How does a binder grip a surface that mixes acidic side chains, which are costly to strip of water, with exposed aromatic and other nonpolar ones? That is the problem posed by this largely helical site on a DUF6573 family protein from the Bacillus cereus group. The binder is a nanobody, and each round tests a variant against the incumbent, the best design so far. All structures and binding outcomes here are computed rather than measured.

Target sequence: MNSLFGPAIHTYTRAEAIADGSLIDISNTAKEAGITIPIAITKRVFDFMVDNESEKDPVAMDWKTYDICSMLVYAAKRLPGNSEMLYPIVRICNGEESNVNLKATILGGDNGEPVFTVSLPDED

Starting nanobody: EVQLVESGGGLVQPGGSLRLSCAASGRTDSIYALGWFRQAPGKGRELVASIKWSDDSTYYPDSVEGRFTISRDNAKRMVYLQMNSLRAEDTAVYYCAALARTSAGFPRKYWGQGTQVTVSS

Backbone model:
């Protein structure tokens, strides 16, 4: 279907970003932490926070994913109404811990529904 | 708060077996997952087994798969690591660790004090 401004334009959807791996859907784990709207993390967050060990341990990766969600819930209770927030989290990599910030954004999804996207603070 | 106490370490011959236990107390209903880690002298901590509380799914790295088994007894709040076919390179301090929630509701990682396992003839 063509837009009002010219020939048909293919827009890059959230569904396509999940399909090509630019976003990783974490909604199933997020439900355990109390998040009922769709949520995804960027590939950069996934590599930095979740899949950051040479050994792939699905339980450990789910553990790290759950932590991302739980800390978002904690932060969101303190900053209601914001469409964008930074929140602190402990990063675990090769047995070492460090403190980092993540950025959570709530925007409209492909059908206008509220969705969360979690990214690194320097991501646009 | 969650407290974790490991036991069952000791000296064992190559090819032998040993069973480690981790007793969890305190706010154990808030545990999401528990893992067994080991640390040999001069090395970093290495995950050797993990178990998710909600569905008992497990993971093992290749170095121990087929030899180590993690299990739990929910009624006794115990987690076990059965170690079979032990080798000299399995010598390490073994720790259990749990991801759980504090009383304030945010996630926190808890560690036990560790138990020594020595595999030597």
């Amino acid at each position: 279907m063509n837009s009002l401004f010219g020939p048909a334009i293919h827009t890059y959807t959230r569904a396509e970003a999940i399909a090509d791996g630019s976003l990783i859907d974490i909604s199933n784990t997020a439900k355990e932490a109390g998040i009922t709207i769709p949520i995804a993390i960027t590939k950069r967050v996934f590599d930095f926070m979740v899949d950051n060990e040479s050994e792939k341990d699905p339980v450990a990766m789910d553990w790290k994913t759950y932590d991302i969600c739980s800390m978002l819930v904690y932060a969101a209770k303190r900053l209601p109404g914001n469409s964008e927030m930074l929140y602190p989290i402990v990063r675990i990599c090769n047995g070492e811990e460090s403190n980092v910030n993540l950025k959570a954004t709530i925007l409209g999804g492909d059908n206008g529904e509220p969705v969360f996207t979690v990214s690194l603070p320097d991501e646009d | 708060e969650v407290q974790l106490v490991e036991s069952g370490g000791g000296l064992v011959q190559p090819g032998g077996s040993l069973r480690l236990s981790c007793a969890a107390s305190g706010r154990t209903d808030s545990i999401y997952a528990l893992g067994w880690f080991r640390q040999a002298p001069g090395k970093g901590r290495e995950l050797v087994a993990s178990i998710k509380w909600s569905d008992d799914s497990t993971y093992y790295p290749d170095s121990v798969e087929g030899r180590f088994t993690i299990s739990r007894d929910n009624a006794k709040r115990m987690v076990y690591l059965q170690m079979n076919s032990l080798r000299a390179e399995d010598t390490a301090v073994y720790y259990c660790a749990a991801l759980a929630r504090t009383s304030a509701g945010f996630p926190r990682k808890y560690w036990g004090q560790g138990t020594q396992v020595t595999v030597s003839s």

Residues are numbered sequentially along each chain, not by an antibody scheme.

Round 1. The binder's Pro107, in CDR3, rests against the target's Ser70 and Met71. Is the predicted effect of P107Y on affinity enhancing, neutral or detrimental?

Result: Detrimental. The variant has no reliable modelled pose and is dropped. A tyrosine ring may be too bulky to sit so close to the target's helix.

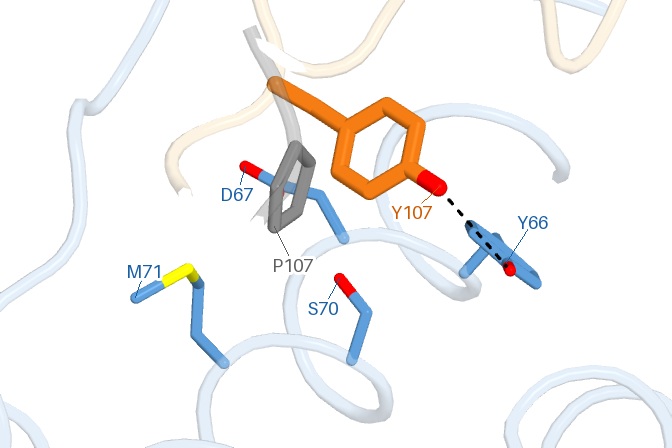
P107Y near the target's Ser70 and Met71, with the old side chain gray, the new one orange and target residues blue. Each close-up shows one of several predicted models, with close polar atoms joined by dashes; the discussion ignores those that don't recur across predictions.

Round 2. The binder's Tyr32, in CDR1, hydrogen-bonds to the target's Glu32 and Asp62 and lies against Asp62, Trp63 and Tyr66. Would you expect Y32E to weaken or strengthen the grip?

Result: It weakens the predicted grip, and no clear pose emerges. Glutamate gives up the ring and brings a negative charge toward two target carboxylates, both plausible costs.

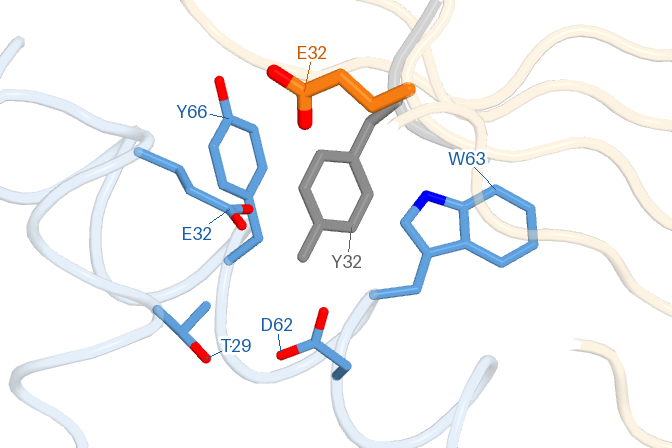
Y32E overlaid on the earlier pose, with the target's Glu32, Asp62, Trp63 and Tyr66.

Round 3. The binder's Ala98, in CDR3, only grazes the target's Trp63. Say whether A98K hurts or helps predicted binding.

Result: It hurts, leaving the placement uncertain. So slight a contact explains little, though a long, charged side chain may not fit at the base of the loop.

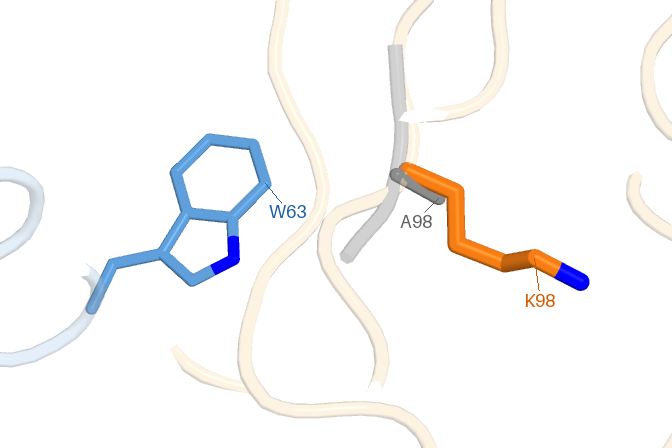
A98K overlaid on the earlier pose, with the target's Trp63.

Round 4. In the binder's CDR3, Ala97 brushes the target's Trp63 and Leu99 presses against it. Classify the predicted effect of A97F/L99H on affinity.

Result: About neutral, although the variant lacks a trustworthy pose. The contacts cannot explain the tie, and neither substitution can be judged alone. The starting design remains the incumbent.

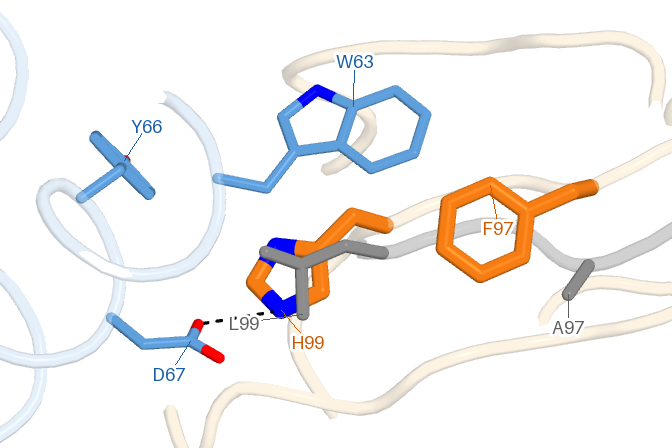
A97F/L99H near the target's Trp63, Tyr66 and Asp67.

Round 5. The binder's Leu99 still rests on the target's Trp63. Is L99M expected to loosen or tighten the grip?

Result: It tightens the predicted grip greatly, and L99M is carried forward. Met99 touches the target's Ala60 as well as Trp63. The backbone of the binder's Ala100 gains a hydrogen bond to Trp63, while the binder's Tyr59 loses one to the backbone of the target's Lys56. Unbranched, flexible methionine probably follows this nonpolar patch better than leucine does.

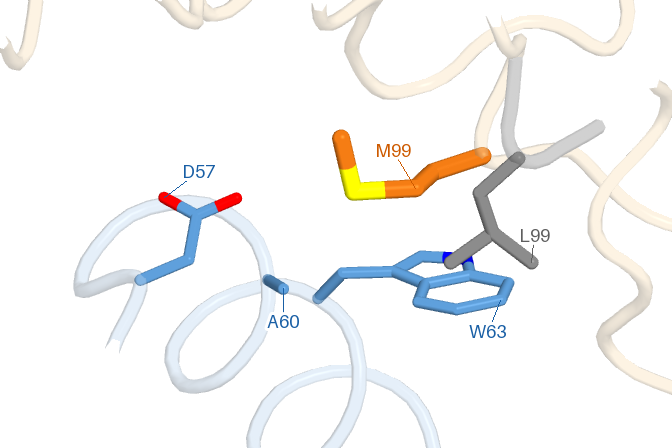
L99M with the target's Ala60 and Trp63, the old binder overlaid on the new pose.

Round 6. In the binder's CDR2, Ser54 has no consistent partner, and Tyr59 now leans on the target's Pro58. Does S54R/Y59F hurt or help predicted binding?

Result: It helps, and both substitutions join the incumbent. Arg54 reaches the target's Glu32, and Phe59 covers the target's Asp57 and Pro58, although the hydrogen bond from the binder's Ala100 disappears. A positive charge should suit the acidic surface, and the tyrosine hydroxyl had already lost its bonding role, but the credit cannot be divided.

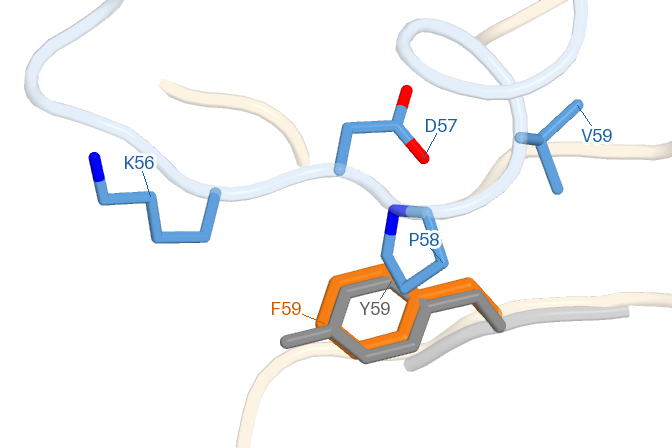
Y59F beside the target's Asp57 and Pro58.

Round 7. The binder's Tyr32 retains its hydrogen bonds to the target's Glu32 and Asp62 and its contact with Asp62, Trp63 and Tyr66. Is Y32L predicted to be enhancing, neutral or detrimental?

Result: Strongly detrimental, with no dependable pose. Leucine is uncharged, so repulsion cannot be the whole story at this position. Like glutamate, it lacks the flat ring and hydroxyl that seem to suit these aromatic and acidic neighbours.

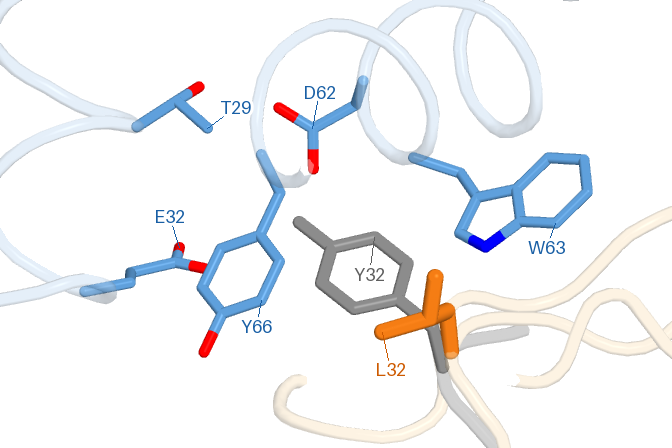
Y32L overlaid on the earlier pose, with the target's Glu32, Asp62, Trp63 and Tyr66.

Round 8. In the current incumbent, the binder's Pro107 sits among the target's Trp63, Asp67, Val90 and Ile92. Would you expect P107W to weaken or strengthen the grip?

Result: It weakens the predicted grip severely, and the variant finds no convincing placement. As with tyrosine, a large ring probably overfills the space.

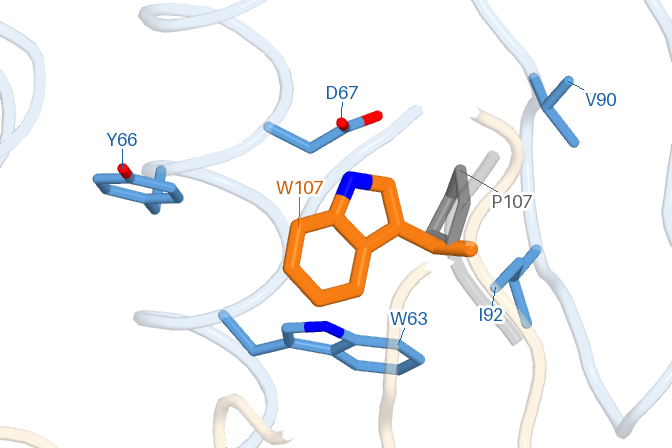
P107W overlaid on the earlier pose, with the target's Trp63, Asp67, Val90 and Ile92.

Round 9. The binder's Pro107 has the same target neighbours, Trp63, Asp67, Val90 and Ile92. Say whether P107A hurts or helps predicted binding.

Result: It helps, and P107A is kept. Ala107 touches only Trp63, but the adjacent binder residue, Phe106, gains contact with the target's Met71 and Pro88. A smaller, less constrained residue may let the loop settle so that its neighbour fits better, which also agrees with the losses from both large rings.

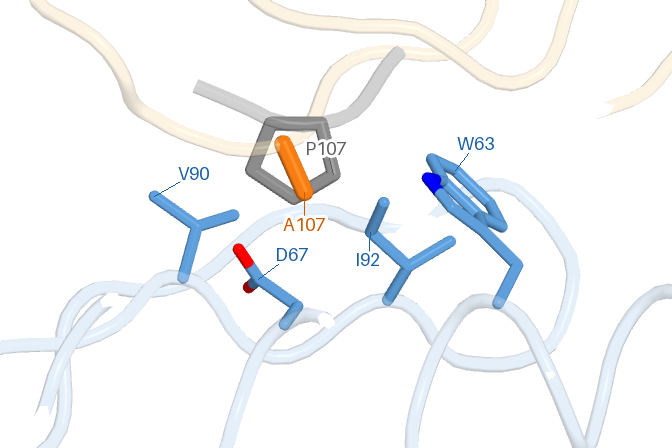
P107A among the target's Trp63, Asp67, Val90 and Ile92.

Round 10. The binder's Arg54 now lies against the target's Glu32 in a salt bridge, and its Arg108, in CDR3, forms another with the target's Glu97. Classify the predicted effect of R54N/R108Y on affinity.

Result: Strongly detrimental, and the pose becomes uncertain. Neutral side chains cannot form those salt bridges, which is the likely cost, though either substitution could account for most of it.

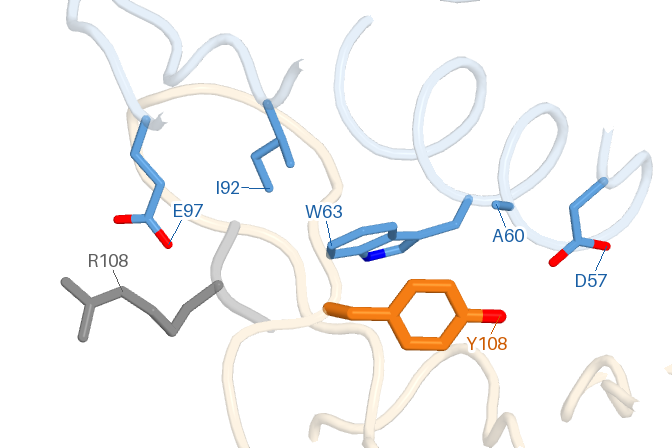
R108Y overlaid on the earlier pose, with the target's Trp63, Ile92 and Glu97.

Round 11. The binder's Lys109, in CDR3, lies along the target's Trp63. Is K109R expected to loosen or tighten the grip?

Result: Neither; the predicted grip is essentially unchanged, and the incumbent stays. Arg109 keeps the Trp63 contact but approaches the target's positively charged Lys64, and the binder's Arg54 loses its salt bridge to the target's Glu32. One long cation seems to serve about as well as the other.

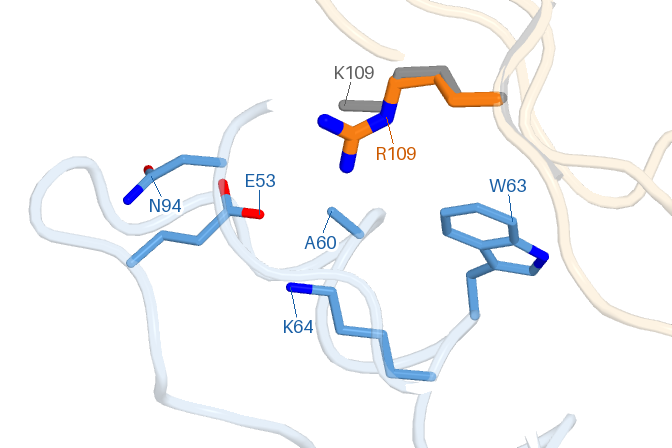
K109R near the target's Trp63 and Lys64.

Round 12. The binder's Met99 contacts the target's Ala60 and Trp63, and its Lys109 also meets Trp63. Does M99L/K109P hurt or help predicted binding?

Result: It hurts badly, with no credible pose. Restoring leucine undoes a large earlier gain, while proline removes a backbone NH and restricts the loop. Either or both could be responsible.

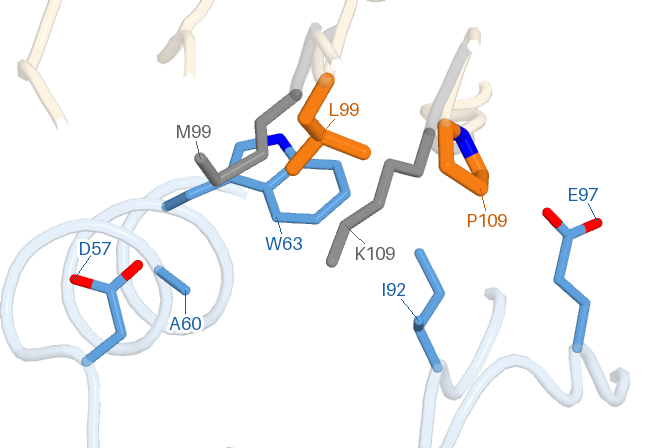
M99L/K109P overlaid on the earlier pose, with the target's Ala60, Trp63 and Glu97.

Round 13. The binder's Ser57, in CDR2, skims the target's Val59, while its Lys109 remains against the target's Trp63. Is S57G/K109T predicted to be enhancing, neutral or detrimental?

Result: Enhancing, and both substitutions are kept. Gly57 still only skims Val59, but Thr109 hydrogen-bonds to the target's Glu97 through both backbone and side chain. The binder's Lys52 and Arg101 gain contact with the target's Asp62 and Trp63, respectively. In exchange, the binder's Tyr32 loses its hydrogen bond to Asp62, and the target's Glu32 loses its links to the binder's Lys52 and Arg54 while nearing the binder's like-charged Asp55. The bonds to Glu97 plausibly drive the gain, but a role for glycine is not excluded.

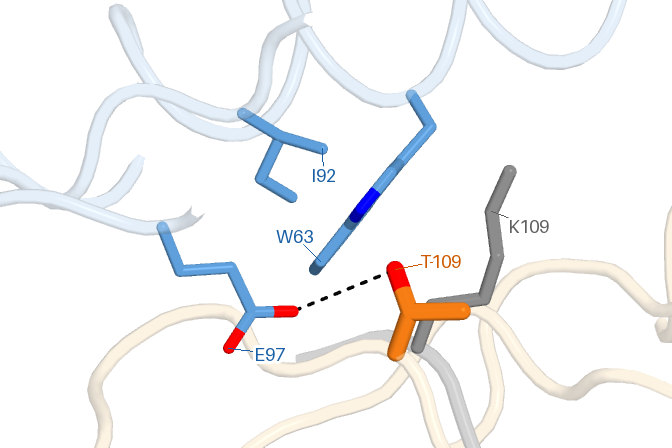
K109T beside the target's Trp63, Ile92 and Glu97.

Round 14. The binder's Thr109 holds the target's Glu97 through its backbone and its hydroxyl. Would you expect T109G to weaken or strengthen the grip?

Result: It weakens the predicted grip sharply. The backbone bond survives and the binder's Tyr32 regains its bond to the target's Asp62, yet these do not compensate. The threonine side chain evidently matters in this design, perhaps both for its hydroxyl and for steadying a loop that glycine loosens.

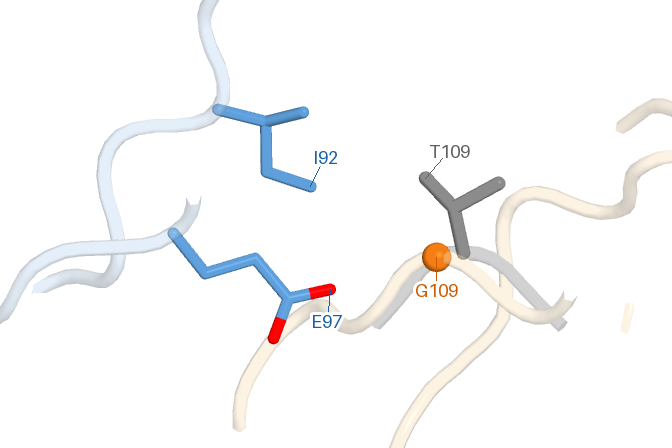
T109G near the target's Ile92 and Glu97.

Round 15. The binder's Tyr32 lies against the target's Asp62, Trp63 and Tyr66, and its Phe106 against the target's Met71, Pro88, Ile89 and Val90. Say whether Y32P/F106L hurts or helps predicted binding.

Result: It hurts greatly. Pro32 scarcely reaches Trp63, Leu106 has no lasting contact, and the binder's Thr109 loses its side-chain bond to the target's Glu97. The binder's Ala33, Lys52 and Arg54 pick up contacts with the target's Trp63, Val59 and Glu32, respectively, but these apparently cannot replace the aromatic rings. The cost of F106L alone is unknown.

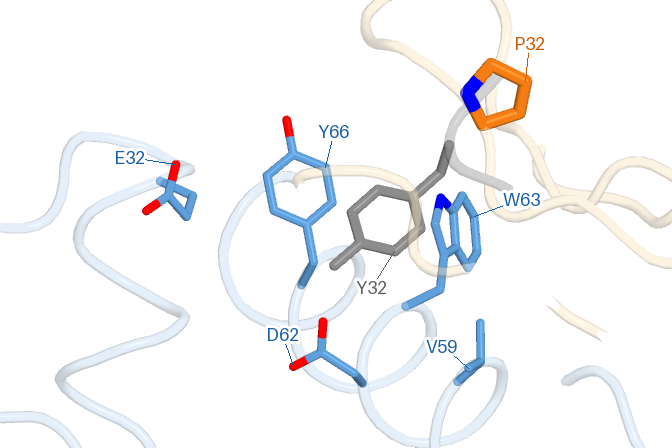
Y32P near the target's Asp62, Trp63 and Tyr66.

Round 16. The binder's Arg101, in CDR3, rests on the target's Trp63 and forms a salt bridge with its Asp67. Classify the predicted effect of R101L on affinity.

Result: Strongly detrimental, with no reliable pose. Arginine can both lie along an aromatic ring and pair with a carboxylate. Leucine offers only nonpolar contact, probably leaving Asp67 without a partner.

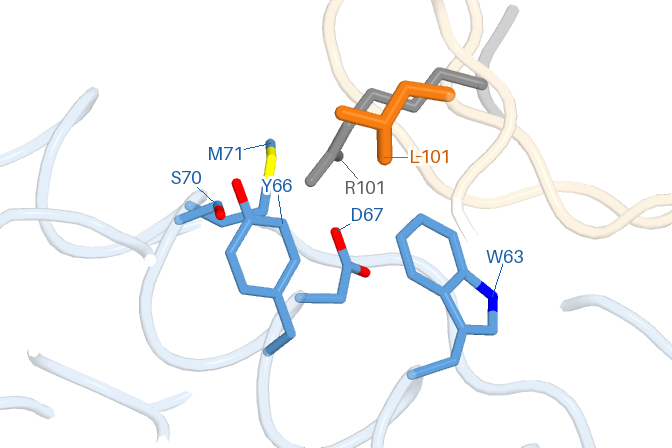
R101L overlaid on the earlier pose, with the target's Trp63 and Asp67.

The best design overall is the incumbent from round 13, carrying S54R/S57G/Y59F/L99M/P107A/K109T. It is predicted to bind far better than the starting nanobody, and its interface is modelled with confidence.

Final nanobody: EVQLVESGGGLVQPGGSLRLSCAASGRTDSIYALGWFRQAPGKGRELVASIKWRDDGTFYPDSVEGRFTISRDNAKRMVYLQMNSLRAEDTAVYYCAAMARTSAGFARTYWGQGTQVTVSS

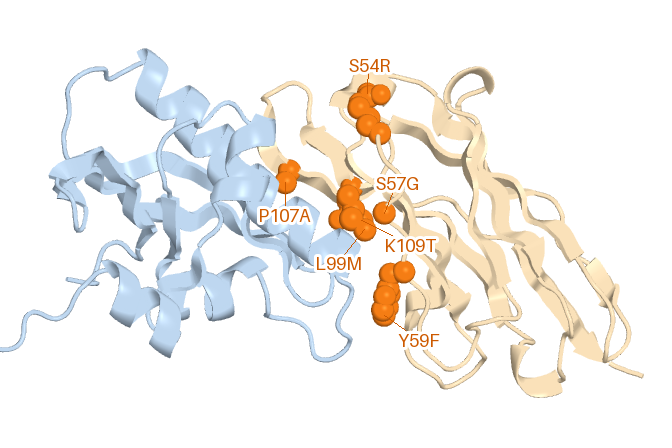
The whole final complex, with the target pale blue, the binder pale orange and the side chains that differ from the start as orange spheres.

The predictions favor a binder that surrounds the target's Trp63 while giving the nearby acids partners. On the binder, that means an aromatic tyrosine at 32, flexible methionine at 99, arginine at 101 to reach the target's Asp67, and a small residue such as alanine at 107. Threonine at 109 supplies hydrogen bonds to the target's Glu97.

Other modelled contacts look useful but are not tested singly. The binder's Phe106 covers the target's patch from Met71 to Val90 in space, and its Arg108 pairs with the target's Glu97. The binder's Lys52 pairs with the target's Asp62, while its Leu47, Ser50 and Phe59 meet the target's loop and helix around Asp57.

The predictions disfavor large rings at binder position 107, lysine at 98, glycine at 109, trading Tyr32 for a nonaromatic residue, and removing the charge of Arg101.